# Substitutions at a Minibinder's Interface with an Excisionase-Family DNA-Binding Protein

The target is an excisionase family DNA-binding protein from Pectinatus, possibly a single domain of it.

Target sequence: MKFLTPQQVADMLQVDCDTIIAWLKQNKLPAVKIGDVWRIEEERLQNYLQQELDKNSIEEKYADYEDNVIPKKGRRGRKPTGKYDGLKEVLKNTKGKLINMTFAEVQDHMGDSLPQSAYRLRPWWANDYTHSQARAWLHSGWETRNVDLKNHKVTFERIKK

Starting binder sequence: SKEERERIANLEAAMKASVILSKVKNAENAREALGILKEMIELAKFVKENLGPEDKKKYLKQLRIIFNIIEEFYGKFDDEEFQEALRELRELLQ

Predicted starting complex, target first:
Amino acid sequence: MKFLTPQQVADMLQVDCDTIIAWLKQNKLPAVKIGDVWRIEEERLQNYLQQELDKNSIEEKYADYEDNVIPKKGRRGRKPTGKYDGLKEVLKNTKGKLINMTFAEVQDHMGDSLPQSAYRLRPWWANDYTHSQARAWLHSGWETRNVDLKNHKVTFERIKK
Amino acid sequence: SKEERERIANLEAAMKASVILSKVKNAENAREALGILKEMIELAKFVKENLGPEDKKKYLKQLRIIFNIIEEFYGKFDDEEFQEALRELRELLQ
Repeated sequence: MKFLTPQQVADMLQVDCDTIIAWLKQNKLPAVKIGDVWRIEEERLQNYLQQELDKNSIEEKYADYEDNVIPKKGRRGRKPTGKYDGLKEVLKNTKGKLINMTFAEVQDHMGDSLPQSAYRLRPWWANDYTHSQARAWLHSGWETRNVDLKNHKVTFERIKK
Repeated sequence: SKEERERIANLEAAMKASVILSKVKNAENAREALGILKEMIELAKFVKENLGPEDKKKYLKQLRIIFNIIEEFYGKFDDEEFQEALRELRELLQ
């Protein structure tokens, strides 16, 4: 029978042991407690981790990624400009220091759909001028400050000089 | 035993891959992505050295998916250390 200690799991994940203990107390990891000692069963932990990896990164996301890599026909026939111009215009005309938007509101301003990456990956919202969407808010004087992928909300903060 | 060592290595790989995936989904900039690339390089080497063919193939596939995300959003980052990490990892994932 193969069991791990919370410290062994913490070492593998490079987190504090107290984090693992908290997860154990919340029943987020398969384990047994004998007296004051937690024992984490290797096979059950492996199955749990594989299930999480499958849920978050696997065939479904791999297929989505390939779609995002393949250039759309519009890019060959005309410049892929203008998609974020509506958002840029709204941000240029907005007063104040902070703007909270839902992803639905962002789409309304764009007049188009956000890509799946915007819903799944914080990197899509990065303040990186090499991203066309980022140029829309950066060149209008704003940065993303907070992105809530769970609740589909983003906060823009005015760039100060 | 060899079987026990491979089972433990598989568990360690699964745990490290889970952490890497979470970090990529929440990365805010290229500097964070550089740290993730270094972890992916270490995991790729670990997987090649310690796992059998089936498990190795599985983790290398997952690393390729994550690598492509980093390359899409941060691949143009003008930093020599970052570009070297991209090249090294790309080679390991072939």

Every structure here is a model, and every verdict on binding is computed from such models; nothing has been measured.

## 1. p.Lys76Leu

The first candidate replaces Lys76, in a loop that follows the binder's third helix, with leucine. The modelled interface deteriorates sharply, and the starting design remains the best design so far. Lys76 lies against Thr130 of the target. With leucine, the model no longer settles on a reliable placement, so no new contacts can be read. The substitution trades a charged side chain for a greasy one, but the loss of one modest contact does not by itself explain so large a drop.

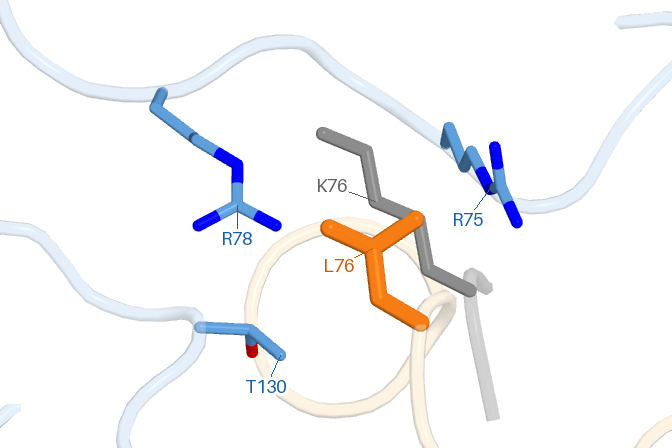
Close-up of p.Lys76Leu, with the binder's old side chain in gray, the new one in orange, and target residues Arg75, Arg78 and Thr130 in blue. These views use one predicted model apiece and draw its polar contacts as dashes; some don't hold up in repeat predictions, and the text doesn't count them.

## 2. p.Glu28Gln

Glu28 sits in the loop just after the binder's first helix, and this candidate makes it glutamine. It ranks far worse, so the starting design is kept. Glu28 packs against the target's Arg122; the glutamine version yields no trustworthy docked arrangement to compare. Glutamine is nearly the same size as glutamate but carries no charge, so the likely reason is that a negative charge matters beside this arginine.

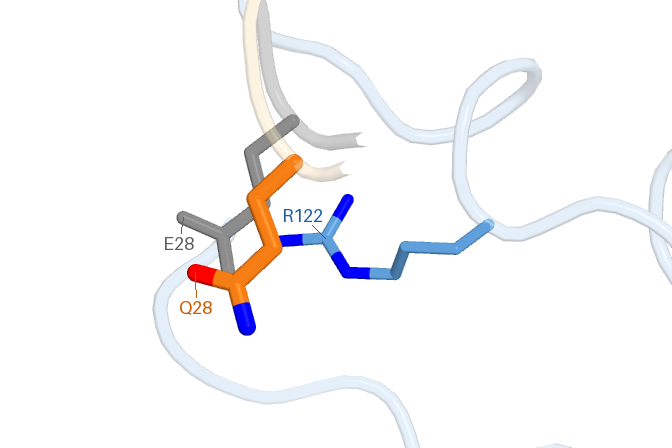
Close-up of p.Glu28Gln beside the target's Arg122.

## 3. p.Ala27Ser

One position earlier, where the first helix gives way to the loop, alanine becomes serine. Computed binding goes up, and this candidate becomes the best design so far. The contacts do not show why. Both alanine and serine only graze the target's Arg122 and Pro123. Elsewhere the model even loses a few interactions: the hydrogen bond from the backbone of binder Leu11 to target Gln46, the packing of binder Val19 on target Leu13, and that of binder Tyr74 on target Ala126.

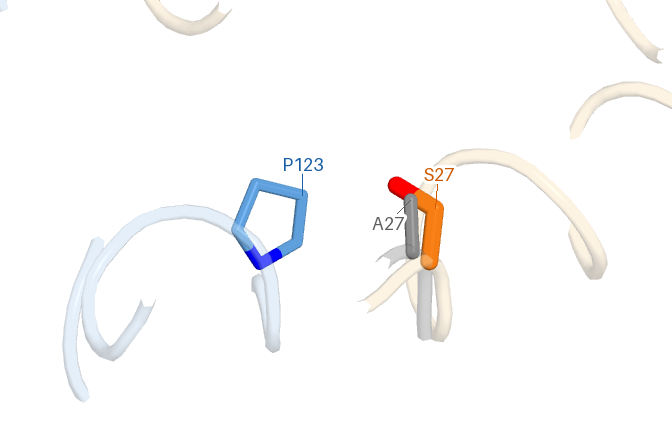
Close-up of p.Ala27Ser near the target's Pro123.

## 4. p.Met15Leu

Met15 lies in the middle of the binder's first helix, facing a greasy patch of the target, and here it becomes leucine. The modelled interface improves, and the substitution is carried forward. Methionine packs on target Val9, Leu13, Leu45 and Leu49; leucine keeps all four and adds Met12. Binder Val19 also regains its packing on target Leu13, while binder Leu11 gives up a contact with target Met12. A plausible reason is that leucine's branched, fully nonpolar side chain fills this patch better than methionine does.

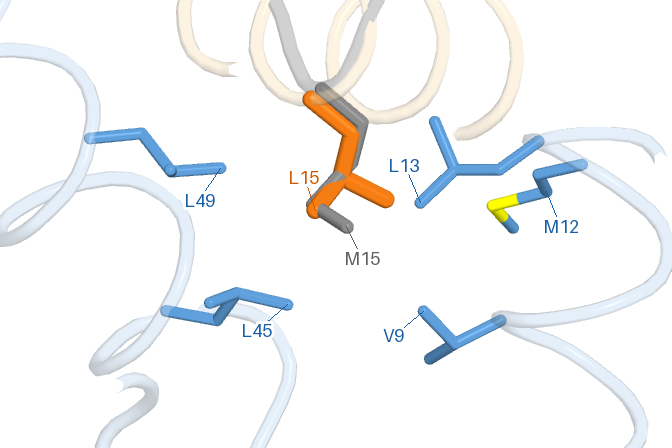
Close-up of p.Met15Leu among target residues Val9, Met12, Leu13, Leu45 and Leu49.

## 5. p.Phe73Arg

On the binder's third helix, Phe73 is replaced by arginine. The candidate ranks far worse, leaving the best design so far unchanged. The phenylalanine packs on target Leu121, Pro123, Trp124 and His131, and the backbone at this position makes a hydrogen bond to His131. Once arginine is in place, the predicted complex is too uncertain to interpret. The likely problem is a charged side chain where the target offers a largely nonpolar and aromatic surface.

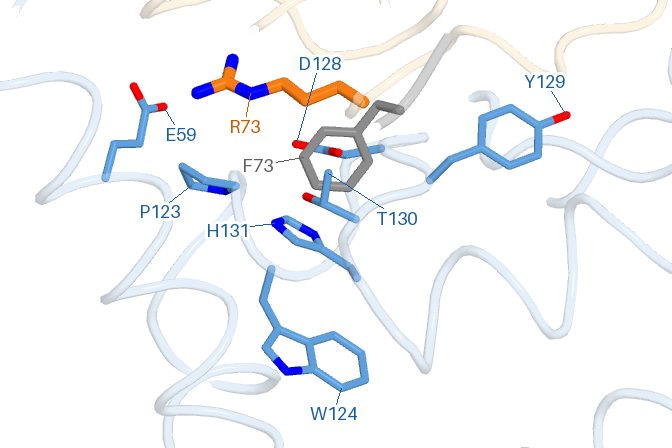
Close-up of p.Phe73Arg, with target residues Glu59, Pro123, Trp124, Asp128, Tyr129, Thr130 and His131.

## 6. p.Leu11Met + p.Glu72Arg + p.Phe73Glu

This candidate makes three substitutions: one on the first helix, at Leu11, and two neighbors on the third, at Glu72 and Phe73. Together they are expected to hurt badly, and none is kept. Beforehand, Leu11 packs on target Glu42, Leu45 and Gln46, Glu72 only brushes target Tyr62, and Phe73 holds the nonpolar and aromatic contacts described above. Afterwards the model gives no dependable placement for any of the three. Putting a negative charge in place of Phe73 is a likely contributor, but the combination cannot assign the blame.

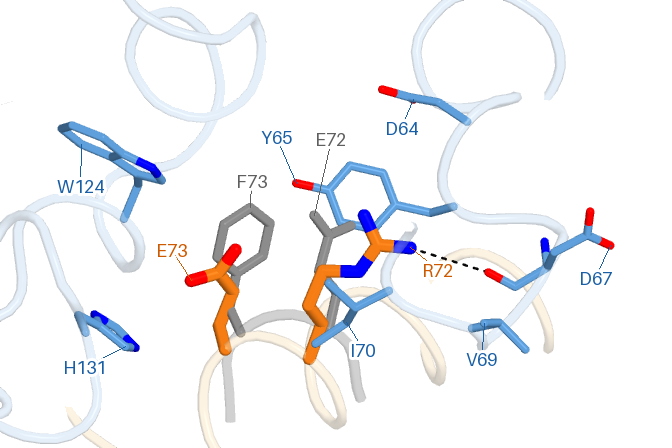
Close-up of p.Glu72Arg and p.Phe73Glu, with target residues Asp64, Tyr65, Asp67, Val69, Ile70, Trp124 and His131.

## 7. p.Leu15Ile

Leu15, now part of the best design so far, becomes isoleucine. The candidate ranks worse and is set aside. Leucine packs on target Val9, Met12, Leu13, Leu45 and Leu49, whereas isoleucine holds only Met12, Leu13 and Leu49. The two side chains are equally greasy and have the same number of atoms, so shape is the likely difference: isoleucine branches closer to the backbone and appears to reach less of the patch.

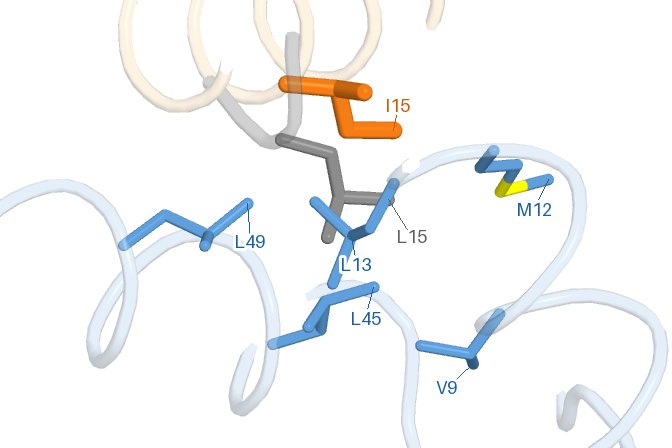
Close-up of p.Leu15Ile among target residues Val9, Met12, Leu13, Leu45 and Leu49.

## 8. p.Arg7Glu + p.Leu15Ile + p.Ile66Phe

The same isoleucine returns, joined by glutamate for Arg7 near the start of the first helix and phenylalanine for Ile66 on the third. Computed binding goes down, and the best design so far stands. Arg7 forms a salt bridge with target Glu42, though it also sits near the like-charged Lys2; the glutamate has no steady contact with the target. Ile15 again loses Val9 and Leu45. At position 66, a light touch on target Asn56 becomes a light touch on Leu53. Binder Glu4 also loses its salt bridge with target Lys2. Reversing the charge opposite Glu42 probably does not help, but isoleucine already ranks worse alone, so the other two effects remain unresolved.

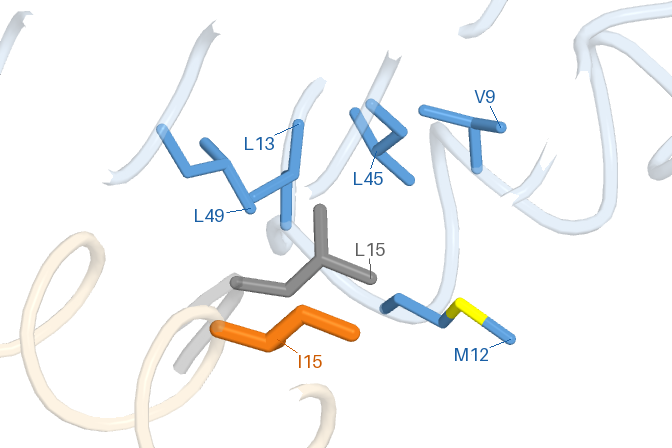
Close-up of p.Leu15Ile in the triple-substitution candidate, with target residues Val9, Met12, Leu13, Leu45 and Leu49.

## 9. p.Phe73Thr

Phe73 is replaced again, this time by threonine, which is small and uncharged. The modelled interface deteriorates greatly, and phenylalanine stays. Its packing on target Leu121, Pro123, Trp124 and His131 has no readable counterpart, because the threonine version does not dock with any confidence. Since threonine brings no charge, the likelier reason here is the loss of a large aromatic surface.

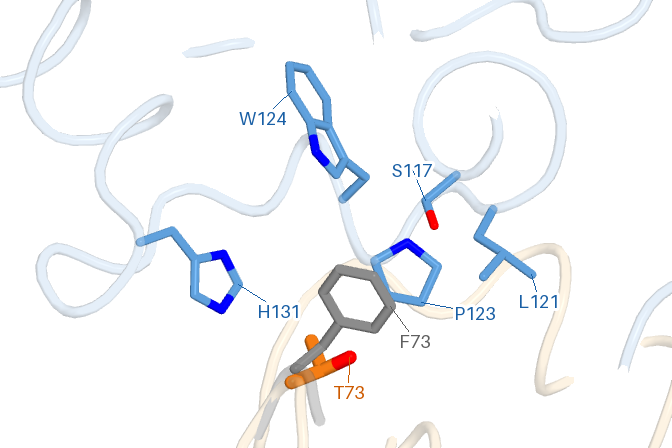
Close-up of p.Phe73Thr, with the variant laid onto the earlier design's pose beside target residues Ser117, Leu121, Pro123, Trp124 and His131.

## 10. p.Leu15Lys

Position 15 now receives lysine, a long side chain with a positive charge. The candidate ranks level with the best design so far, which is therefore retained. Leucine's five packing partners shrink to a faint touch on target Leu13, and the whole binder shifts in the model. Binder Leu21 then packs on target Ile58, and binder Lys61 packs on target Glu59 and forms a salt bridge with target Glu66. In exchange, binder Asn10 loses its hydrogen bond to target Gln46, and binder Leu11 its packing on target Leu45. The new contacts may offset the lost ones, so the tie says little about lysine in the original pose.

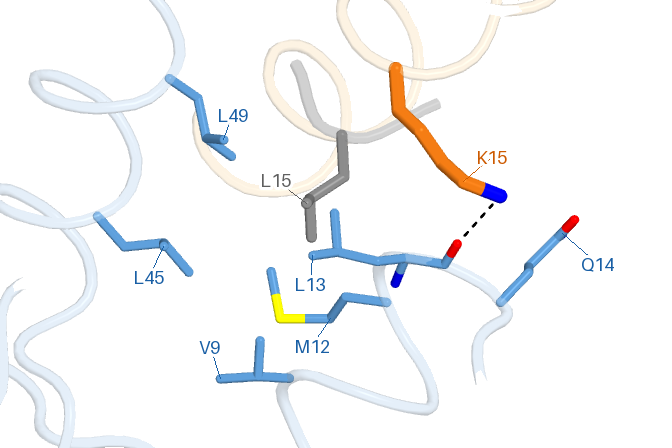
Close-up of p.Leu15Lys, with target residues Val9, Met12, Leu13, Gln14, Leu45 and Leu49.

## 11. p.Lys25Glu

Near the end of the first helix, Lys25 becomes glutamate, reversing its charge. Predicted binding is essentially unchanged, and the substitution is not adopted. Lysine packs on target Leu121 and shares a backbone-to-backbone hydrogen bond with target Arg122. Glutamate keeps both and adds a salt bridge with target Lys61, plus packing on and a hydrogen bond to target Tyr62. The pose shifts again, however: binder Arg7 loses its salt bridge with target Glu42, and binder Leu15 its packing on target Val9. Gains at one end of the helix may be paid for at the other.

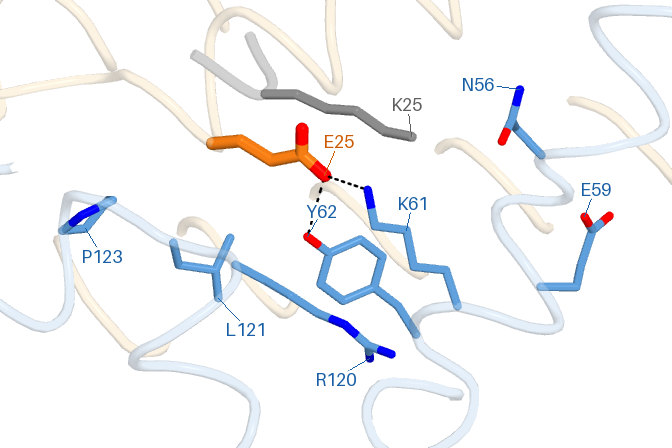
Close-up of p.Lys25Glu, with target residues Asn56, Glu59, Lys61, Tyr62, Arg120, Leu121 and Pro123.

## 12. p.Glu12Asp

Glu12, on the first helix, is shortened to aspartate. The candidate ranks worse, and glutamate is retained. Glu12 packs on the target's Met12, while aspartate scarcely reaches it, even though binder Leu11 picks up packing on that same methionine. The charge is unchanged, so the shorter side chain is the likely reason.

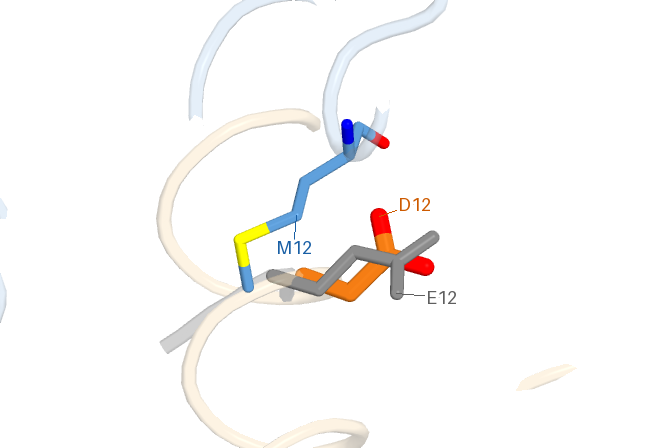
Close-up of p.Glu12Asp beside the target's Met12.

## 13. p.Ser18Val

Further along the first helix, Ser18 becomes valine. Computed binding goes up, and valine joins the best design so far. Serine only skims target Leu49 and Leu53, whereas valine packs on both. The inference is simple: a nonpolar side chain suits a pair of leucines better than a small polar one.

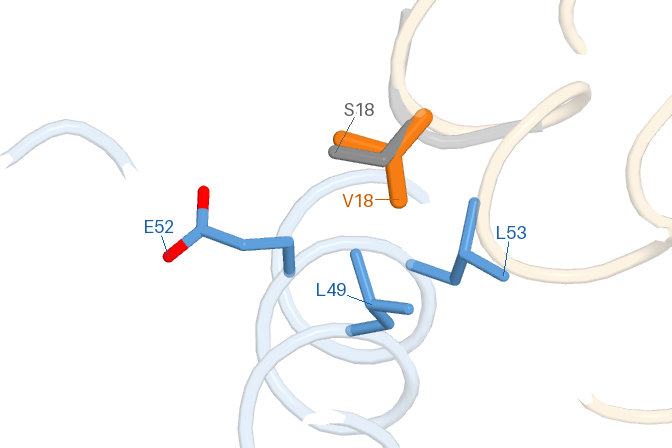
Close-up of p.Ser18Val, with target residues Leu49, Glu52 and Leu53.

## 14. p.Val24Trp + p.Asn26Trp + p.Glu28Asp

Two tryptophans enter at the end of the first helix, and Glu28 in the following loop becomes aspartate. The set ranks far worse, and none of it is carried forward. Yet the local contacts grow. Trp24 packs on target Ile58, Tyr62 and Leu121, where valine merely touched Pro123; Trp26 packs on target Leu149, where asparagine grazed Arg122; and Asp28 packs on Arg122 and forms a salt bridge with it. Elsewhere, binder Asn10 loses its hydrogen bond to target Gln46, binder Leu15 its packing on target Val9, and binder Ala17 its packing on target Leu53. Fitting two bulky side chains may disturb the rest of the helix, but the losses look too small to explain the whole drop, and no single substitution can be blamed.

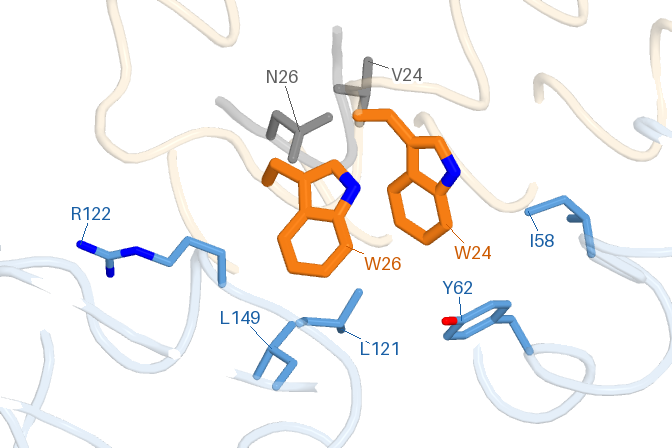
Close-up of p.Val24Trp and p.Asn26Trp, with target residues Ile58, Tyr62, Leu121, Arg122 and Leu149.

## 15. p.Ile8Met + p.Gln62Glu + p.Ile66Met

One substitution falls on the first helix and two on the third. The modelled interface improves, and all three are carried forward together. Ile8 only brushes target Met12 and Glu42, while Met8 packs on Met12. Gln62 packs on target Leu53 and hydrogen-bonds to both its backbone and Ser57; Glu62 keeps the packing and the Ser57 bond, loses the backbone bond, and comes close to the like-charged Asp54. Met66 gains a light touch on Leu53, where isoleucine had no steady contact. The firmer nonpolar contact at position 8 may help, but the three effects cannot be separated.

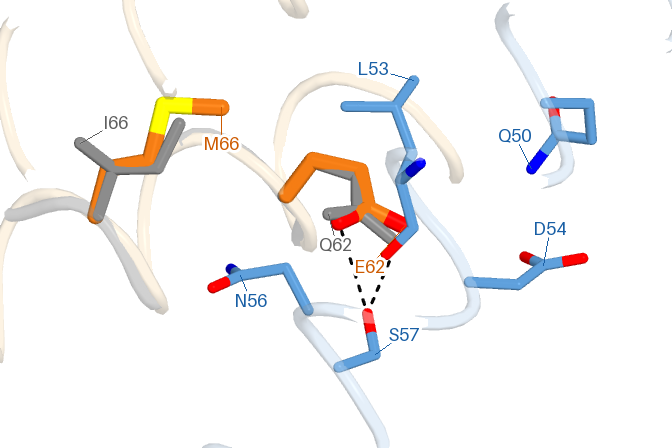
Close-up of p.Gln62Glu and p.Ile66Met, with target residues Gln50, Leu53, Asp54, Asn56 and Ser57.

## 16. p.Glu72Tyr

Late in the third helix, Glu72 becomes tyrosine. The candidate ranks about the same, and the best design so far keeps its glutamate. Both side chains pack on target Tyr65. Binder Tyr74 gains packing on target Ala126, while binder Lys76 loses its contact with target Val69. With the main contact preserved, an even result is unsurprising.

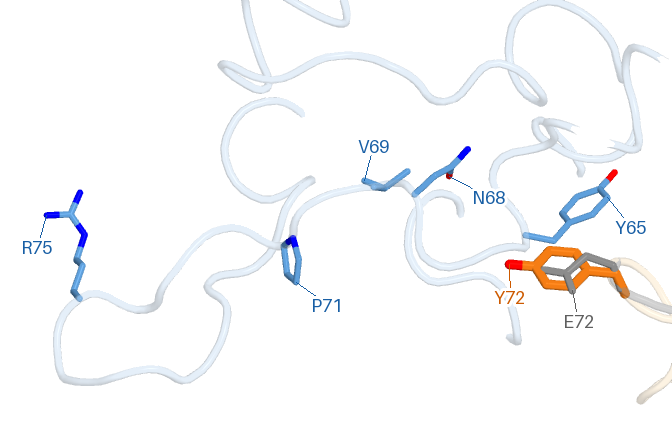
Close-up of p.Glu72Tyr, with target residues Tyr65, Asn68, Val69, Pro71 and Arg75.

## The overall best design

The overall best is the design from candidate 15. It differs from the start by p.Ile8Met, p.Met15Leu, p.Ser18Val, p.Ala27Ser, p.Gln62Glu and p.Ile66Met, and is predicted to bind far better than the start.

Final binder sequence: SKEERERMANLEAALKAVVILSKVKNSENAREALGILKEMIELAKFVKENLGPEDKKKYLKELRIMFNIIEEFYGKFDDEEFQEALRELRELLQ

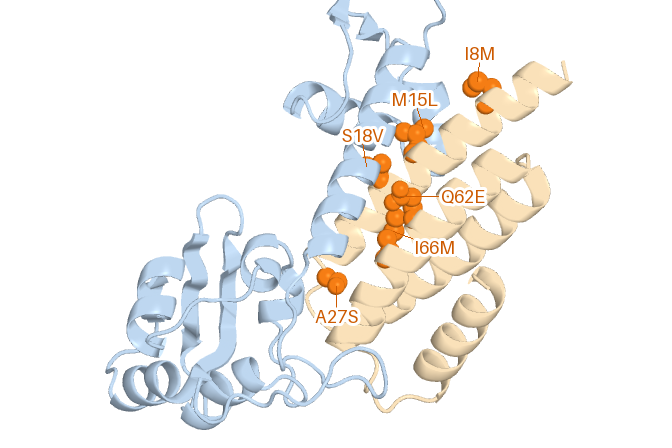
The whole final complex, with the target in pale blue, the binder in pale orange, and the side chains that differ from the start shown as orange spheres.

## What this target wants from a binder

The predictions favor a first helix that presents nonpolar side chains to the target's Val9, Met12, Leu13, Leu45, Leu49 and Leu53. At position 15, leucine ranks above both methionine and isoleucine; lysine ties only by way of a shifted pose. At position 18, valine is preferred to serine. At position 12, glutamate's length is favored over aspartate's.

On the third helix, Phe73 is the clearest anchor. It meets target Leu121, Pro123, Trp124 and His131, and arginine or threonine there is predicted to be severely damaging; glutamate fares as badly, though only in a combination. A large aromatic side chain is the safe choice.

Near target Arg122, the predictions favor a negative charge at position 28. Glutamine does badly there, while aspartate keeps the salt bridge but has been tried only alongside two tryptophans. That crowded combination is best avoided, though its culprit is unknown. Lys76 is also best left alone, since leucine ranks far worse for reasons the contacts do not reveal.

Positions 25 and 72 seem more tolerant, as the single substitutions tried there change little. Serine at position 27 is favored without a visible cause, and the changes at positions 8, 62 and 66 are supported only as a set. Arg7, with its salt bridge to target Glu42, looks worth keeping, but no candidate tests it alone.